Design review of a minibinder against Streptomyces WhiB

A phenylalanine in a loop of the Streptomyces transcriptional regulator WhiB marked the site for this design, with successive turns of a binder helix lying against it.

Target sequence: MENWRMHAACREEDPDLFFPIGSTGPALVQTEEAKAVCRTCPVQAACLEWALENGQDSGVWGGLSENERRALKRRNRRRAEARGGGAA

Starting minibinder, 63 residues: SRYEKIKRVMRKILKYIKKKFPDMDAHELYSKAFEFVLKNVDKLSEKELIEKAKKALEEFANQ

That phenylalanine, target Phe19, met the binder's second helix, while the first helix rested on target Pro15 and Ile21. All structures and outcomes described here were predicted by computation rather than measured, and real binding may differ.

Mutant 1. Leu14His changed a residue in the binder's first helix that lay against target Pro15. The takeaway was that predicted binding held steady. Histidine kept the proline contact, and binder Tyr30 gained a hydrogen bond to target Asp16 without evident benefit. Leucine stayed.

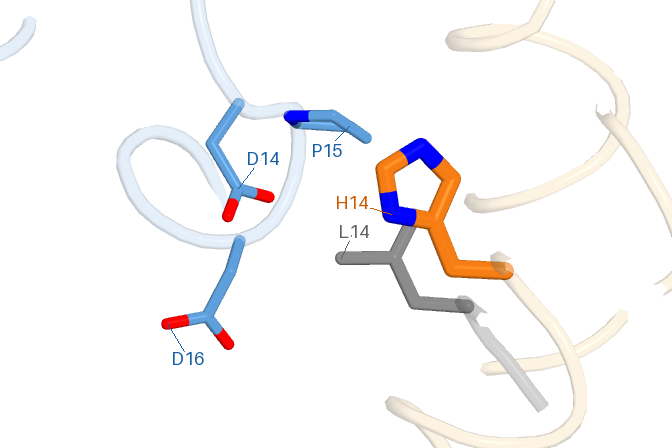
Leu14His, with the old side chain in gray, the new one in orange, and target Asp14, Pro15 and Asp16 in blue. The close-ups each come from a single predicted structure, whose polar contacts are dashed; only those that persist from model to model count as bonds in the text.

Mutant 2. Tyr3Phe removed the hydroxyl from a first-helix ring that touched target Ile21. With this substitution, the modelled complex appeared as stable as that of the starting design. Phenylalanine touched the same isoleucine, suggesting that the hydroxyl added little. The change was not kept.

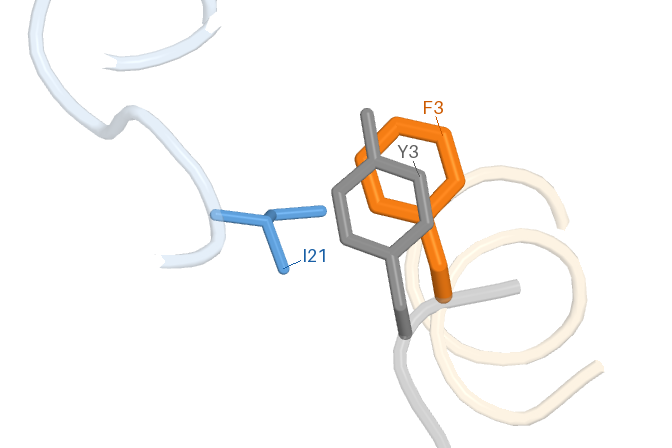
Tyr3Phe beside target Ile21.

Mutant 3. Tyr30Phe altered a second-helix residue that rested on target Pro15, Asp16 and Phe19. Against the best design so far, it likely tied on predicted binding. The same contacts remained, so the ring probably mattered more than its hydroxyl. Tyrosine was retained.

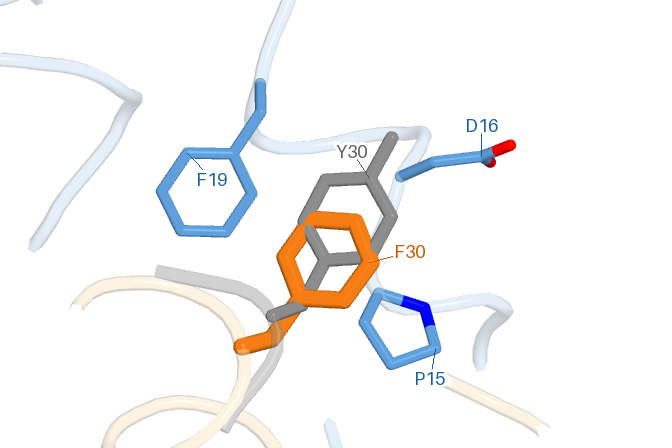
Tyr30Phe with target Pro15, Asp16 and Phe19.

Mutant 4. Ile6Trp enlarged a first-helix side chain that met target Ile21. The upshot was essentially unchanged predicted binding. Tryptophan still reached only Ile21, although binder Tyr3 now touched target Gly22. The extra bulk apparently found little useful surface and was not adopted.

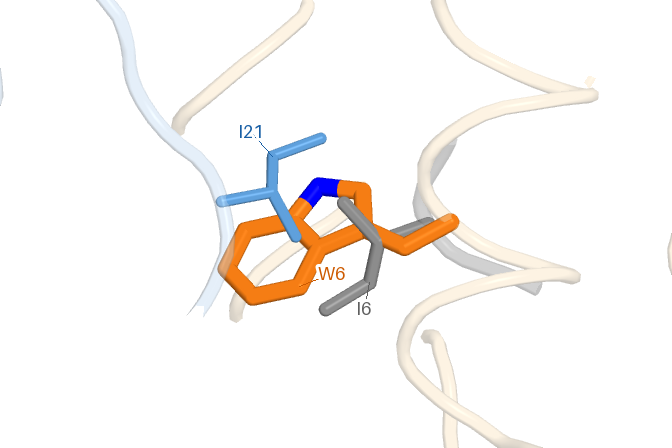
Ile6Trp next to target Ile21.

Mutant 5. Tyr30Lys put a flexible, positively charged chain in place of the ring lying on target Pro15, Asp16 and Phe19. Carrying it, the modelled complex appeared less stable than with the best design so far. Lysine could not be placed reliably. Any attraction to Asp16 presumably failed to repay the lost ring packing, and tyrosine stayed.

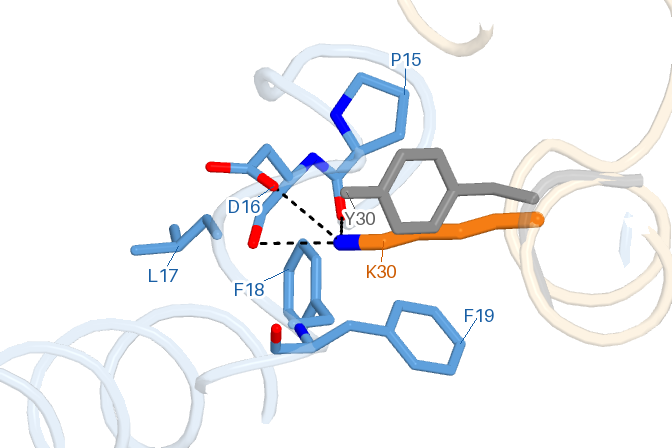
Tyr30Lys with the target stretch from Pro15 to Phe19.

Mutant 6. Asp25Phe replaced a residue in the loop between the binder's first and second helices, where it formed a salt bridge with target Arg5. Against the best design so far, it was predicted to win on binding by a wide margin. Phenylalanine settled against target Trp4, Arg5, Ala8, Cys10 and Arg11. Covering this patch, where even the arginines offer nonpolar stems, was probably worth more than the ion pair. The substitution was carried forward.

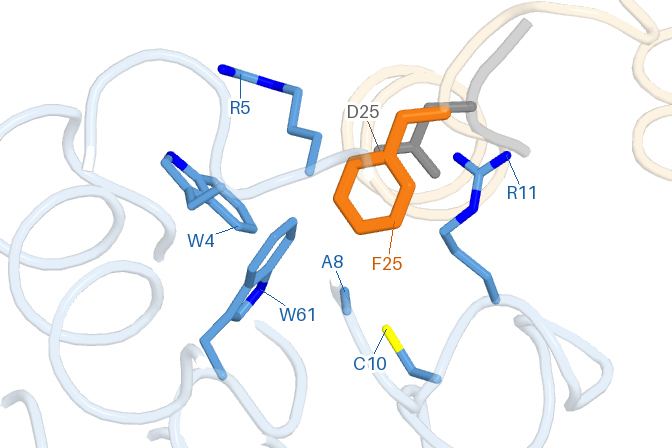
Asp25Phe among target Trp4, Arg5, Ala8, Cys10, Arg11 and Trp61.

Mutant 7. Tyr30Arg, made in the new Phe25 design, replaced the ring that covered target Pro15, Asp16 and Phe19. The takeaway was a sharp deterioration in predicted binding. The position of the arginine remained uncertain. As with lysine, a long cation seemed a poor substitute for an aromatic ring, and it was dropped.

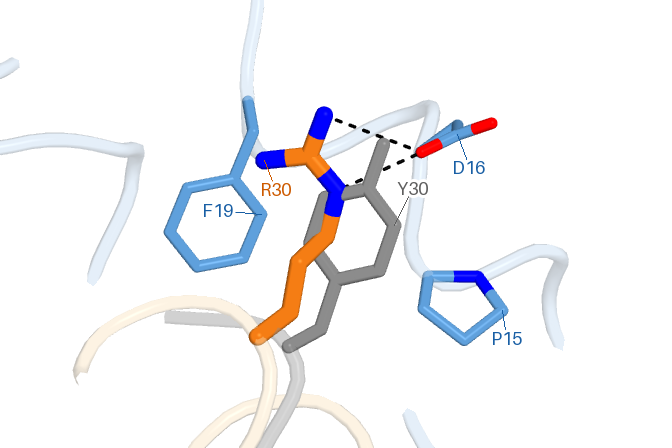
Tyr30Arg near target Pro15, Asp16 and Phe19.

Mutant 8. Phe34Tyr added a hydroxyl to a second-helix ring touching target Phe19, Ile21 and Ser58. The resulting complex was predicted to be about as stable as that of the best design so far. Tyrosine kept Phe19 and Ser58, lost Ile21 and hydrogen-bonded to the backbone of target Pro20. Gain and loss may have cancelled, and phenylalanine remained.

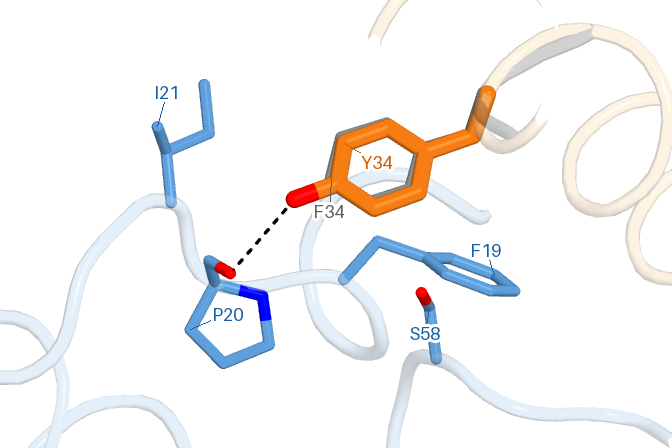
Phe34Tyr with target Phe19, Pro20, Ile21 and Ser58.

Mutant 9. Phe25Met exchanged the binder loop's ring, which lay on target Trp4, Arg5, Ala8, Cys10 and Arg11, for a flexible thioether. Against the best design so far, it likely lost on predicted binding. Methionine reached only Trp4 and Arg5, while binder Lys7 picked up a contact with target Ile21. Hydrophobicity without a broad face seemed insufficient, and Phe25 stayed.

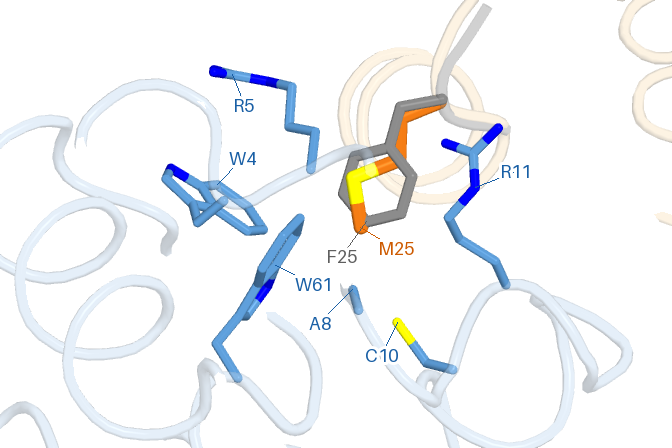
Phe25Met with target Trp4, Arg5, Ala8, Cys10, Arg11 and Trp61.

Mutant 10. Tyr30Val placed a short, branched side chain where the ring had spanned target Pro15, Asp16 and Phe19. In short, predicted binding deteriorated greatly. Valine touched only Phe19. Binder Arg11 gained a salt bridge to target Asp16, but binder Glu35 lost its hydrogen bond to the backbone of target Ser58. Valine was probably too small to cover this surface and was discarded.

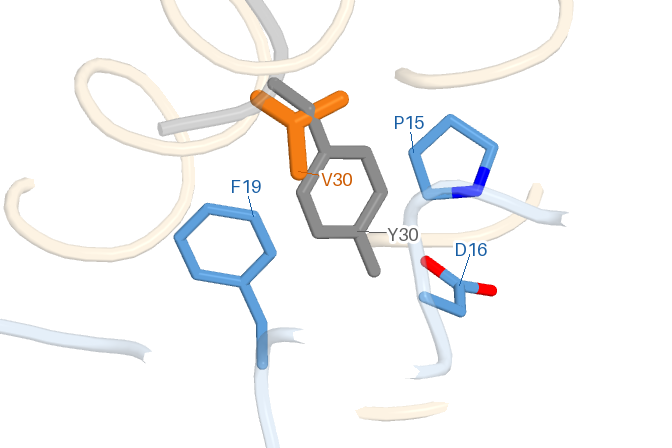
Tyr30Val beside target Pro15, Asp16 and Phe19.

Mutant 11. Tyr3Phe came up again, now alongside Phe25, at the binder position touching target Ile21. Carrying it, the modelled complex looked as stable as with the best design so far. The Ile21 contact persisted, again suggesting a dispensable hydroxyl. The substitution was not taken forward.

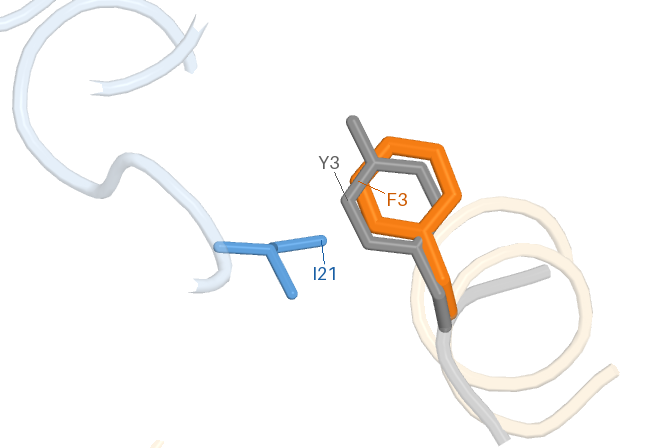
Tyr3Phe shown with target Ile21.

Mutant 12. Phe25Glu put an acid in place of the ring covering target Trp4, Arg5, Ala8, Cys10 and Arg11. Against the best design so far, it was expected to lose heavily on binding. Glutamate touched Arg5 and formed a salt bridge with target Arg11 but left the rest of the patch. As with the original aspartate, charge pairing seemed worth less than broad packing. Phe25 was retained.

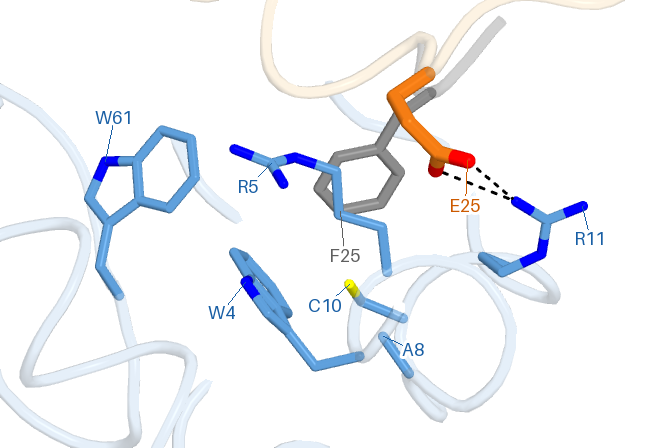
Phe25Glu among target Trp4, Arg5, Ala8, Cys10, Arg11 and Trp61.

Mutant 13. Tyr3Asp swapped the first-helix ring beside target Ile21 for a small acid. The takeaway was that predicted binding improved. Aspartate still touched Ile21, and binder Lys7 regained the Ile21 contact it had in the starting design. These contacts did not clearly explain the gain, though an acid near the amino terminus of a helix can stabilize it. Asp3 was carried forward with Phe25.

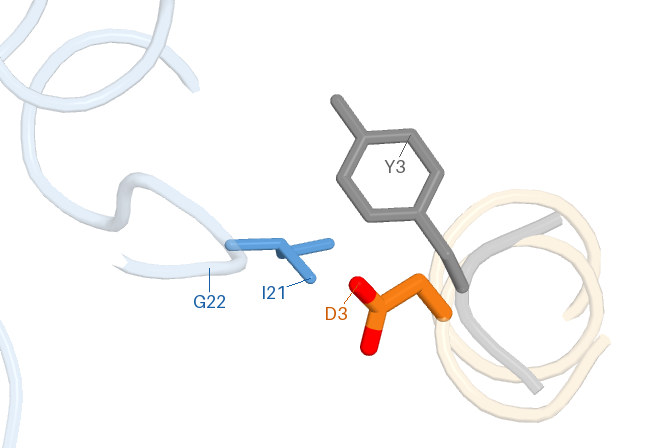
Tyr3Asp with target Ile21 and Gly22.

Mutant 14. Glu28Tyr replaced a second-helix acid that formed a salt bridge with target Arg5 and leaned on target Trp50. With it, the modelled complex appeared far less stable than that of the best design so far. Tyrosine touched both residues but could not pair with the charge. That pairing probably mattered, perhaps especially with binder Asp25 gone, and Glu28 stayed.

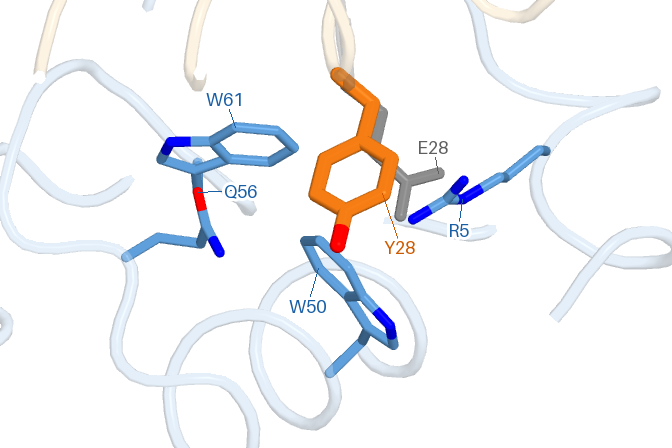
Glu28Tyr with target Arg5, Trp50, Gln56 and Trp61.

Mutant 15. Leu14Met lengthened the binder side chain resting on target Pro15. Against the best design so far, it likely drew level on predicted binding. Methionine kept Pro15 and also reached target Asp16, but a nonpolar chain presumably gained little from meeting an acid. Leucine was kept.

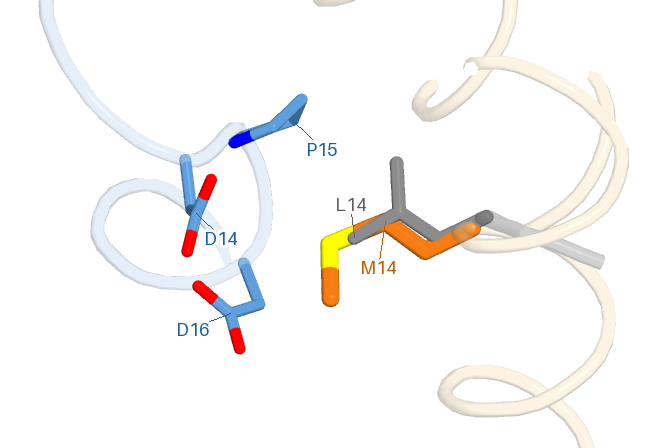
Leu14Met near target Asp14, Pro15 and Asp16.

Mutant 16. His27Lys changed a second-helix residue that touched target Cys10, Pro15 and Phe18 and hydrogen-bonded to the Cys10 backbone. The upshot was an improvement in predicted binding. Lysine gave up that bond and Pro15, lay along target Cys10, Phe18, Phe19 and Trp61, and hydrogen-bonded to the backbone of target Val60. Its long hydrocarbon stem probably suited the aromatic surroundings while delivering the amine to a carbonyl. Lys27 joined Asp3 and Phe25.

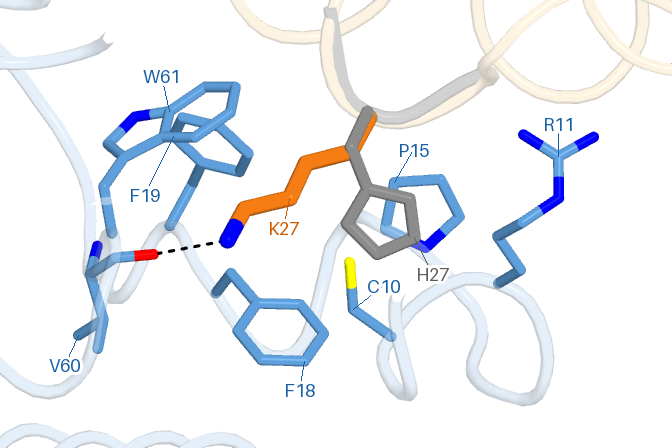
His27Lys with target Cys10, Pro15, Phe18, Phe19, Val60 and Trp61.

Mutant 17. Phe25Tyr added a hydroxyl to the binder loop's ring, which by now touched target Trp61 as well as Trp4, Arg5, Ala8, Cys10 and Arg11. Carrying it, the complex was predicted to be as stable as with the best design so far. Tyrosine kept all these contacts except Ala8, suggesting that the aromatic face was the important feature. Phenylalanine remained.

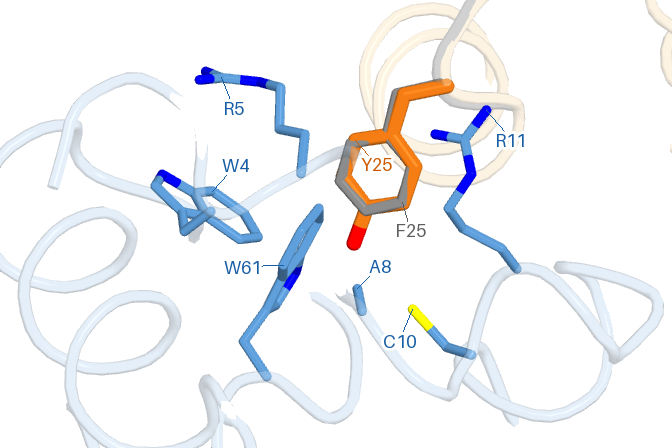
Phe25Tyr beside target Trp4, Arg5, Ala8, Cys10, Arg11 and Trp61.

Mutant 18. Phe25Val shortened the side chain spanning that same target patch of Trp4, Arg5, Ala8, Cys10, Arg11 and Trp61. Against the best design so far, it likely lost by a large margin on predicted binding. Valine reached only Arg5, and new packing of binder Glu28 against target Arg5 and Trp61 did not compensate. Valine apparently lacked the necessary reach and was not kept.

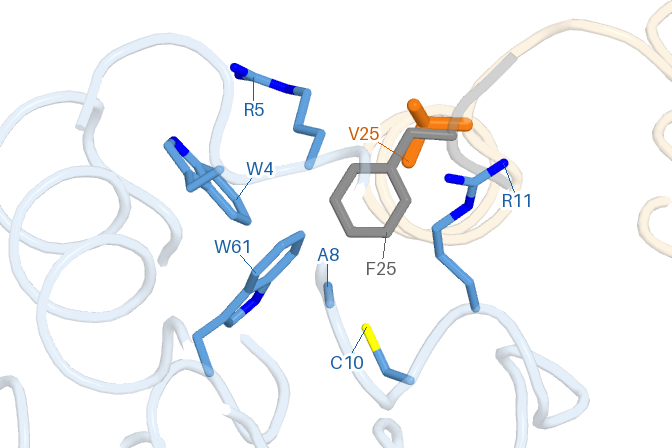
Phe25Val with target Trp4, Arg5, Ala8, Cys10, Arg11 and Trp61.

The best design overall combined Tyr3Asp, Asp25Phe and His27Lys. It was predicted to bind far better than the starting design, and its interface was modelled with confidence.

Final sequence: SRDEKIKRVMRKILKYIKKKFPDMFAKELYSKAFEFVLKNVDKLSEKELIEKAKKALEEFANQ

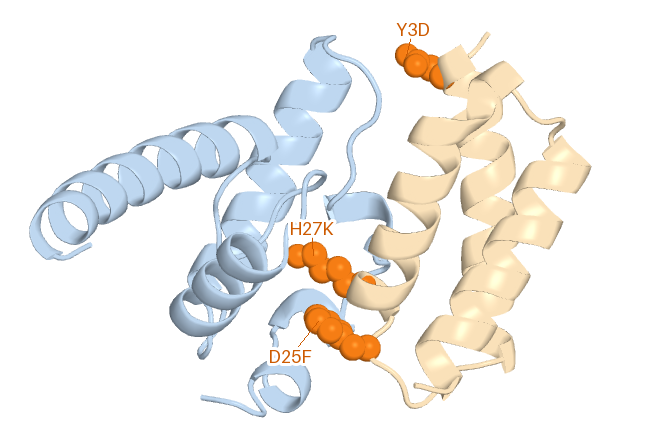
The whole final complex, with the target in pale blue, the binder in pale orange and the side chains that differ from the start as orange spheres.

For this target, the predictions favored aromatic rings at binder positions 25 and 30, the former covering the patch around target Trp4, Arg5 and Cys10, and the latter lying across target Pro15, Asp16 and Phe19. Phenylalanine and tyrosine served about equally at both. Between them, the predictions preferred lysine to histidine at 27, where it reached past target aromatics to the Val60 backbone, and glutamate to tyrosine at 28, where it paired with target Arg5. Aspartate was preferred to either ring at position 3, for reasons the contacts left open.

Binder positions 6, 14 and 34 tolerated the substitutions tried without benefiting from them. The final model also held hydrogen bonds from binder Ser31 to target Gln56 and from binder Glu35 to target Ser58, plus a salt bridge between binder Lys18 and target Asp14. Their value went untested, as did the cost of Glu35 lying near the like-charged target Asp57. The predictions argued against acidic, small or flexible side chains at 25, positively charged or small ones at 30, and trading the salt bridge at 28 for aromatic packing.